Acidic and greasy side chains lie side by side at this site on coenzyme PQQ synthesis protein D (PqqD) from Microbacterium, a surface of helices, loops and a short strand. A binder there faces a problem of desolvation: it must cover nonpolar surface without stripping water from carboxylates and backbone groups that then find no partner.

Target sequence: MGHSETQQWRIADAVAWTSNSDGIVALDLESETAHPTALLGTAAFIWDELDANGPIDTEHLLRNIAMAFEVGVDEIRADVIDLLATLRDGGLATTQVSTTVG

Starting antibody Fv: VH: QVQLVQSGAEVKKPGSSVKVSCKASGGTFNDRRVSWVRQAPGQGLEWMGWINEKSGGTNYAQKFQGRVIITADESSNTAYMELNSLKSEDTAVYYCAKGEGSDDENDIDGGIGAFDIWGQGTMVTVSS VL: DIVLTQTPLSLPVSLGDQASISCRSSQSLLNYRGIHPLHWYLQKPGQSPKLLIYKVSNLDSGVPDRFSGSGSGTDFTLKISRVEAEDLGVYFCSQSLPFKPITFGAGTKLELK

Here is the predicted structure of the unmutated complex.
Amino acid sequence: MGHSETQQWRIADAVAWTSNSDGIVALDLESETAHPTALLGTAAFIWDELDANGPIDTEHLLRNIAMAFEVGVDEIRADVIDLLATLRDGGLATTQVSTTVG
Amino acid sequence: QVQLVQSGAEVKKPGSSVKVSCKASGGTFNDRRVSWVRQAPGQGLEWMGWINEKSGGTNYAQKFQGRVIITADESSNTAYMELNSLKSEDTAVYYCAKGEGSDDENDIDGGIGAFDIWGQGTMVTVSS
Amino acid sequence: DIVLTQTPLSLPVSLGDQASISCRSSQSLLNYRGIHPLHWYLQKPGQSPKLLIYKVSNLDSGVPDRFSGSGSGTDFTLKISRVEAEDLGVYFCSQSLPFKPITFGAGTKLELK
Repeated sequence: MGHSETQQWRIADAVAWTSNSDGIVALDLESETAHPTALLGTAAFIWDELDANGPIDTEHLLRNIAMAFEVGVDEIRADVIDLLATLRDGGLATTQVSTTVG
Repeated sequence: QVQLVQSGAEVKKPGSSVKVSCKASGGTFNDRRVSWVRQAPGQGLEWMGWINEKSGGTNYAQKFQGRVIITADESSNTAYMELNSLKSEDTAVYYCAKGEGSDDENDIDGGIGAFDIWGQGTMVTVSS
Repeated sequence: DIVLTQTPLSLPVSLGDQASISCRSSQSLLNYRGIHPLHWYLQKPGQSPKLLIYKVSNLDSGVPDRFSGSGSGTDFTLKISRVEAEDLGVYFCSQSLPFKPITFGAGTKLELK
């Protein structure tokens, strides 16, 4: 039996956030510094996608963003992956593996 | 405040390559994307692409895809733009520029935004 | 790519005049959060561009309040209430819509009559 593994993105478990006119303000409740992070520009849009549709695989997330901004997936891939990695490095988003057993 | 200091002017022959550096002084790039923008003599401004200095992630304008390579060295706070297969039409002043954003290093700004800090420019002349 | 068309391309003035520069976009610049990422720069001879106005109407730090910006959708305007000698140079509009290539207008040269 073959296994298929898909990396899915989601908001980290211990994060609280709120929206304002400029974007998202997020706080990792388990962080020692307890310093809020502002998510601005396209980072705020990606956050909204993770909130609404997470856990979500990278390609599905890319299709959602591409549709919303009327651009091609390949045009935005580098930008979105960079932002996702930044969110993960900041402790605000995380990945999980979804295993599909055929 | 961060200043962007670029390498000096260059004269190149058609078909060669040029690599321009952009060093952050008085601070770091702070996870901000650094863009490269060029201006041919007497012409307007043309965005070439960006790099995230920490992640190494890049995005290039379609016109330059395949000819431009943007890199960064986090340890030296320096970004580089390499343009290959130079033509006379590539004669221009090349700028690095940094988008506006929060001064808080913990903030994450996905936009390039308005360019509030520019390097001094590097003149690249391509002639035979 | 989004085309920005500036008018006029050359704007002769006397010091103290009011000046008005138009930027028209080939498509709406309204983003998903209700913001227009339309910006204005001034480039003086031999210098790098300098940011004046971001997101239509917000003055960058240190920019005199004789500068103002307005507009929405596809049509945007930069105004100078009383032109001073330090205001002479080339003005560029620029857009930074999310996930799209950044583009600039061709420029408007503000110069003495």

All structures and contacts here were computed, and every verdict on binding was a prediction from the modeled interface, with nothing measured. The prefixes H: and L: mark the binder's heavy and light chains, numbered sequentially rather than by an antibody scheme, and unprefixed residues belong to the target. Each step was compared with the working design, the best up to that point.

Step 1 combined H:D104N and L:F99D. H:Asp104, in CDR-H3, only grazed His35, while L:Phe99, in CDR-L3, lay against Thr42, Ile65, Phe69, Ile76, Asp79 and Val80. The variant underperformed severely in silico, with no reliable binding mode. A carboxylate in a mostly nonpolar pocket, beside Asp79, was the likelier cause, although neither swap was tested alone.

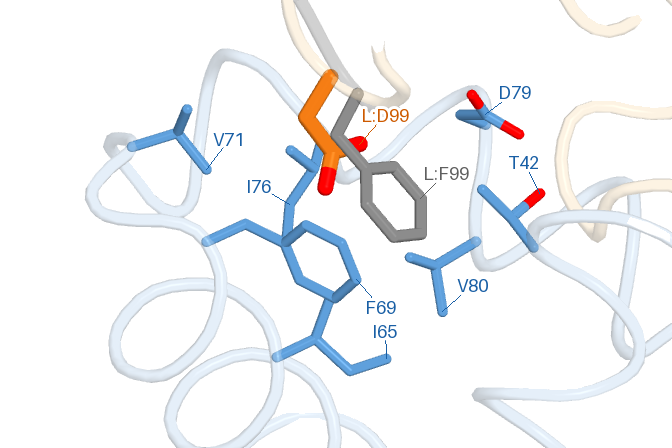
L:F99D near Ile65, Phe69, Ile76 and Val80, with the old side chain gray, the new one orange and target residues blue. Each close-up shows one of several predicted models, with close polar atoms joined by dashes; the text follows the consensus of the predictions, so the two can differ.

Step 2 made H:R33K and H:N59S. H:Arg33, in CDR-H1, formed salt bridges with Asp79 and Asp82 and hydrogen-bonded to the Asp79 backbone; H:Asn59 brushed Glu75, Ala78 and Asp79. Predicted binding was essentially unchanged, and the working design stayed. The lysine kept only the Asp79 bridge, the serine had no lasting contact, and H:Asn106 lost a hydrogen bond to His35. Retaining the positive charge may have sufficed.

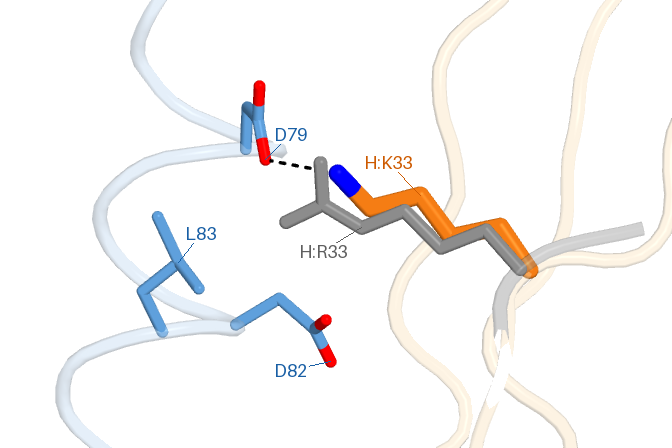
H:R33K beside Asp79, Asp82 and Leu83.

In step 3, H:D104N returned with H:D109L. The first aspartate skimmed His35, and the second rested on Leu40. The pair was predicted to impair binding greatly, and the complex could not be modeled with confidence. The contacts did not explain this, since leucine would seem a natural neighbor for Leu40. Either aspartate may have helped shape CDR-H3.

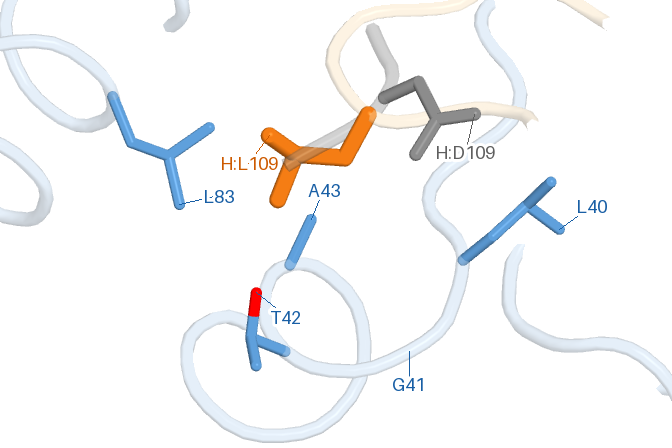
H:D109L near Leu40, Gly41 and Thr42.

Step 4 paired H:D109P with L:Y32L. H:Asp109 leaned on Leu40, and L:Tyr32, in CDR-L1, contacted Phe45 and Phe69 while hydrogen-bonding to the backbone of Gly41 and Phe45. This design underperformed by a wide margin in silico and yielded no dependable complex. Leucine lacks both the ring and the hydroxyl of tyrosine, and proline restricts the backbone, so either swap could have been responsible.

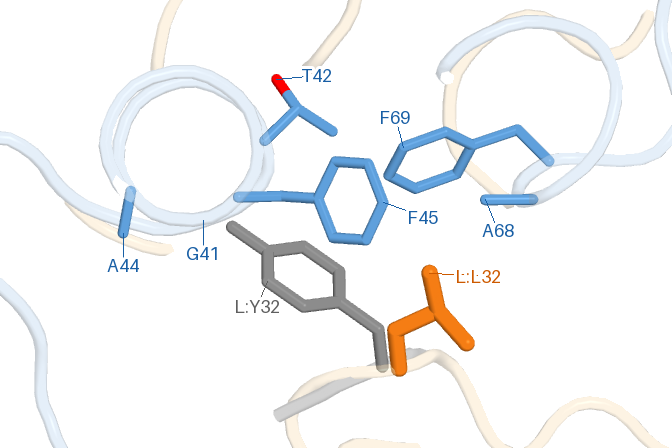
L:Y32L near Gly41, Phe45 and Phe69.

H:I108F and L:F99I made up step 5. H:Ile108 touched Thr37, Leu39, Thr86 and Leu87, and its backbone paired with that of Ala38 and Leu40; L:Phe99 occupied the pocket around Ile65 and Phe69. The swaps were predicted to impair binding sharply, leaving the docking uncertain. Both positions remained hydrophobic, which suggested that shape mattered at one or both.

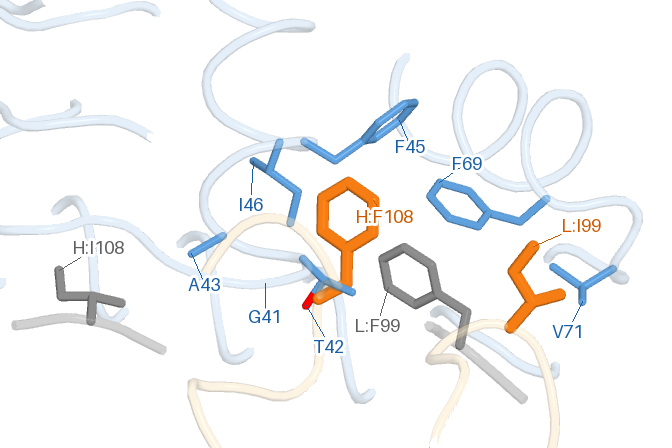
H:I108F and L:F99I, with Thr42, Phe45, Ile46 and Phe69.

Step 6 introduced H:D107L and H:I108S. H:Asp107 sat against Ala38 and hydrogen-bonded to its backbone, next to H:Ile108 on the target strand. In silico, the result underperformed badly, and no credible placement emerged. Leucine could not supply the side-chain hydrogen bond, and serine offered little nonpolar surface to Leu39, so the loop plausibly lost its hold on the strand.

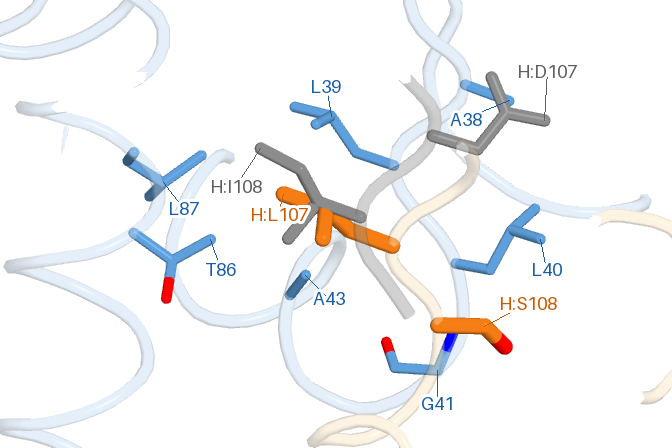
H:D107L and H:I108S near Ala38, Leu39, Leu40 and Thr86.

Step 7 tested H:D104T and H:G110Y. H:Asp104 had only its marginal contact with His35, whereas the H:Gly110 backbone hydrogen-bonded to the Leu40 backbone and to Thr42. The combination was predicted to impair binding and was dropped. The threonine skimmed His35 through Ala38, and the tyrosine found no stable contact. H:Asp107 let go of Ala38, although H:Ile108 reached Leu83. The ring was perhaps too bulky or rigid for this position.

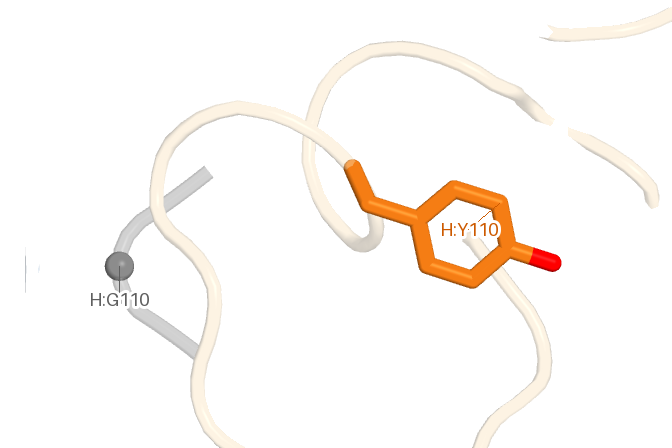
H:G110Y, with the earlier binder laid onto the new pose.

Step 8 brought H:S55I and H:I112E. H:Ser55, in CDR-H2, hydrogen-bonded to Asp82, and H:Ile112, in CDR-H3, had no consistent target contact. The variant outperformed the working design in silico and replaced it. H:Ile55 lay along Ala85, Thr86 and Asp89, and H:Glu112 met Gly41. H:Asn52 gained a hydrogen bond to Thr86 and H:Lys54 reached Asp89, although H:Asp31 also neared that like charge and H:Ile108 left Leu87. Broader coverage of the helix may have outweighed the lost serine bond, but the swaps' contributions were not separable.

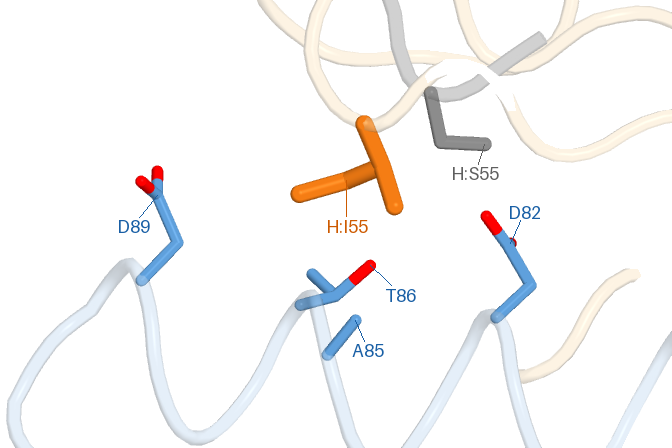
H:S55I beside Asp82, Ala85, Thr86 and Asp89.

Step 9 applied H:N106I and H:G110L. In the working design, H:Asn106 lightly touched His35 through Ala38, and the H:Gly110 backbone hydrogen-bonded to Thr42. Together the swaps were predicted to improve binding, and both were carried forward. H:Ile106 paired backbone to backbone with Pro36 and Ala38, while H:Leu110 nestled among Thr42, Ala43, Ile46, Asp79 and Leu83. H:Glu112 gained a hydrogen bond to Thr42; H:Arg33 lost its bond to the Asp79 backbone, and minor packing on Ala38 and Ala43 lapsed. Isoleucine probably favored an extended backbone, and leucine appeared to fill a hollow that glycine left empty and tyrosine had not fitted.

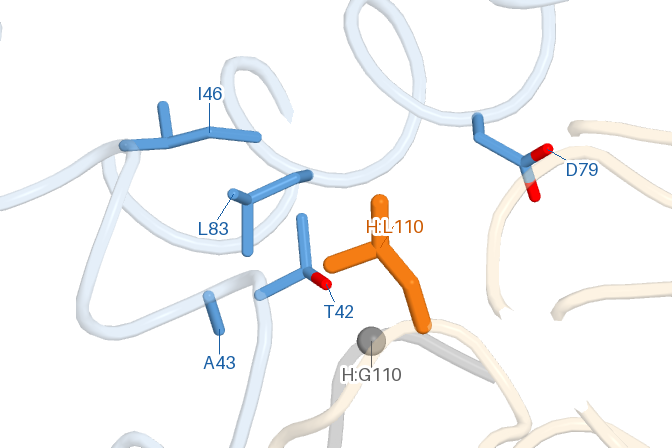
H:G110L among Thr42, Ala43, Ile46, Asp79 and Leu83.

Step 10 comprised H:I106N and H:E112I, both starting residues. H:Ile106 had been paired with the Pro36 and Ala38 backbone, and H:Glu112 hydrogen-bonded to the side chain and backbone of Thr42. The variant underperformed in silico and was set aside. The asparagine only grazed the strand, the isoleucine made no regular contact, and H:Leu110 slipped off Ile46. At least one of the replaced residues therefore seemed to contribute.

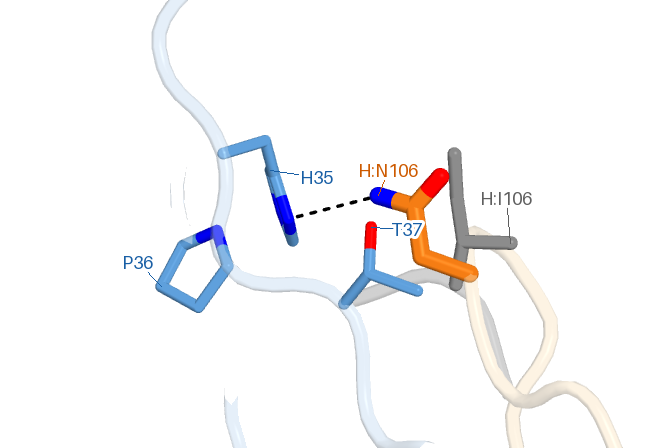
H:I106N near His35, Pro36 and Thr37.

Step 11 joined H:I55K to H:T58L. H:Ile55 covered Ala85, Thr86 and Asp89, while H:Thr58 scarcely reached Ala78. These swaps were predicted to impair binding substantially. The lysine touched Ala85 and hydrogen-bonded to Thr86 but formed no salt bridge, and the leucine remained peripheral. H:Trp50 and H:Asn52 stopped packing against Asp82, and H:Asn52 lost its bond to Thr86. Either swap may have unsettled CDR-H2 as a whole.

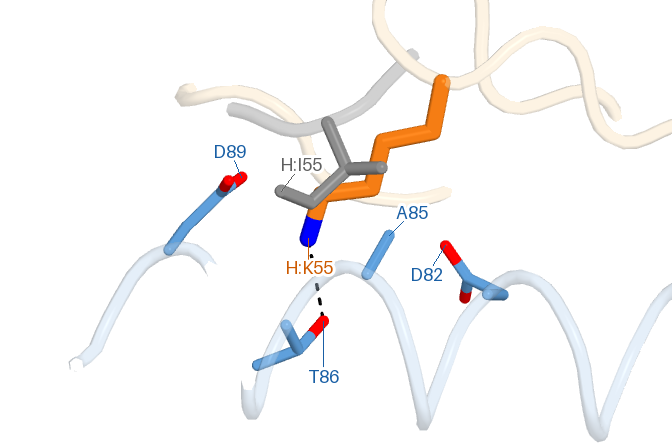
H:I55K beside Asp82, Ala85, Thr86 and Asp89.

In step 12 the swaps were H:W50H and L:F99T. H:Trp50 lay over Asp79 and Asp82, and L:Phe99 still filled its pocket. The design underperformed heavily in silico, with no trustworthy arrangement of the partners. Both swaps shrank a large aromatic side chain and probably left gaps. Every replacement of L:Phe99 had fared this way, though always alongside another swap.

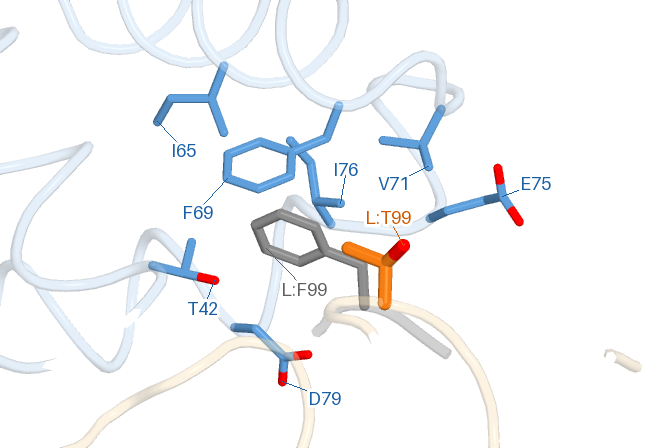
L:F99T near Thr42, Ile65, Phe69 and Ile76.

Step 13 combined H:G57H and L:R33N. H:Gly57 just reached Asp82, and L:Arg33 rested on Gly23 and hydrogen-bonded to the Asn20 backbone. The pair was predicted to improve binding and entered the working design. H:His57 settled against Ile81 and Asp82, hydrogen-bonding to the latter. L:Asn33 only brushed Gly41, while L:Tyr32 regained a hydrogen bond to that residue's backbone. An imidazole can both cover nonpolar surface and donate to a carboxylate, which may explain the gain, but the shorter light-chain residue could also have helped.

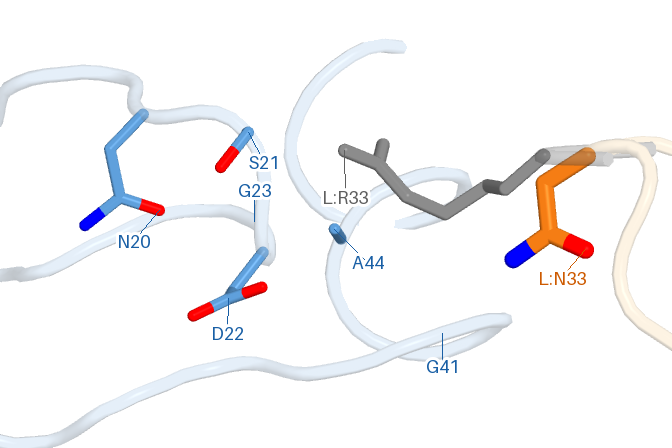
L:R33N near Asn20, Gly23 and Gly41.

Step 14 made H:I106L and H:D107E. H:Ile106 touched Thr37 and paired with the Pro36 and Ala38 backbone, and H:Asp107 rested on Leu40. The variant performed about equally in silico and was not adopted. The leucine kept Thr37 and the Ala38 pairing without the bond to Pro36, and the glutamate kept Leu40. Preserving each side chain's character was apparently enough.

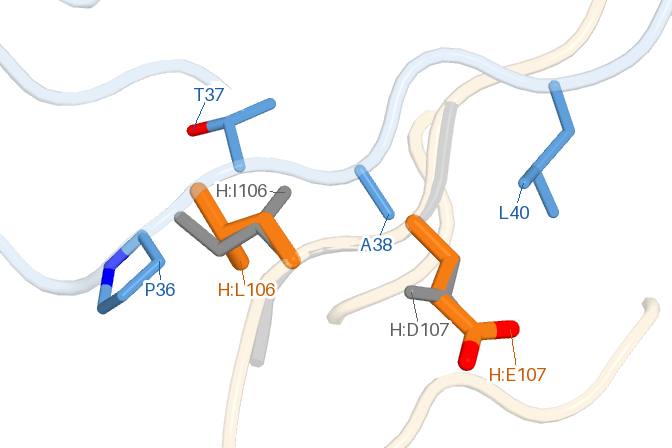
H:I106L and H:D107E along Pro36, Thr37, Ala38 and Leu40.

Step 15 paired H:L110P with L:N31M. H:Leu110 sat in the hollow by Ala43, Ile46 and Leu83, while L:Asn31 skirted Thr42 and Phe69. The swaps were predicted to impair binding markedly and were discarded. The proline made no sustained contact, the methionine grazed Phe69, and the binder shifted. H:Trp50 left Asp79 and Asp82, and H:Asn52 lost Thr86, despite new contacts from H:Ile55, H:Asp104 and H:Glu105. Proline probably could not fill the hollow and may have distorted the loop.

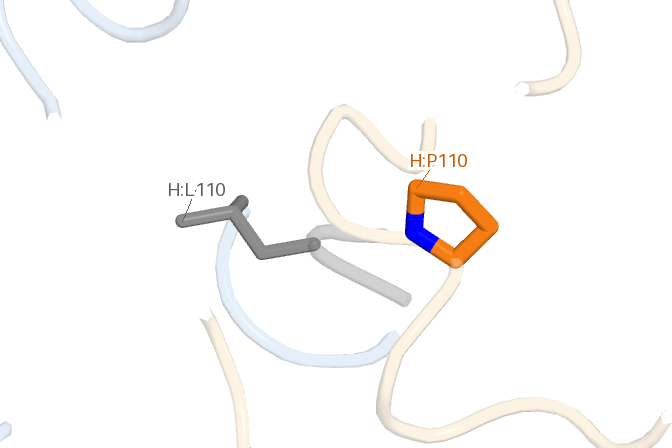
H:L110P, with the earlier binder laid onto the new pose.

The best design overall came from step 13 and carried H:S55I, H:G57H, H:N106I, H:G110L, H:I112E and L:R33N. It far outperformed the starting Fv in silico, with a confidently modeled interface.

Final sequence: VH: QVQLVQSGAEVKKPGSSVKVSCKASGGTFNDRRVSWVRQAPGQGLEWMGWINEKIGHTNYAQKFQGRVIITADESSNTAYMELNSLKSEDTAVYYCAKGEGSDDEIDIDLGEGAFDIWGQGTMVTVSS VL: DIVLTQTPLSLPVSLGDQASISCRSSQSLLNYNGIHPLHWYLQKPGQSPKLLIYKVSNLDSGVPDRFSGSGSGTDFTLKISRVEAEDLGVYFCSQSLPFKPITFGAGTKLELK

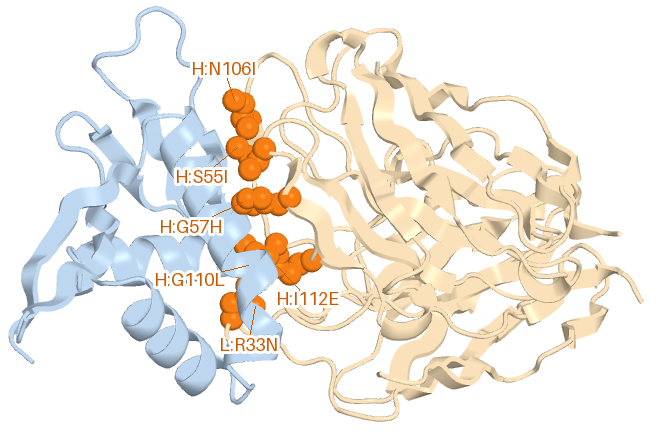
The final complex, with the target pale blue, the binder pale orange and side chains that differ from the start as orange spheres.

Because swaps came in pairs, single-position preferences remained inferences. The predictions favored a CDR-H3 paired with the target backbone from Pro36 to Leu40, with an aliphatic residue at H:106, isoleucine at H:108 and an acid at H:107. They also favored leucine at H:110 against Ile46 and Leu83, and glutamate at H:112 to bond with Thr42. In the light chain, L:Phe99 in the pocket of Ile65, Phe69, Ile76 and Val80 and L:Tyr32 against Phe45 and Phe69 appeared worth keeping. The acidic helix was best matched by a cation at H:33 for Asp79, tryptophan at H:50, hydrogen-bonding partners for Asp82 at H:52 and H:57, and isoleucine at H:55 over Ala85 and Thr86. The predictions disfavored designs that shrank the aromatic anchors, put charge at L:99 or H:55, replaced H:Asp104, H:Ile108 or H:Asp109, or placed proline or tyrosine at H:110.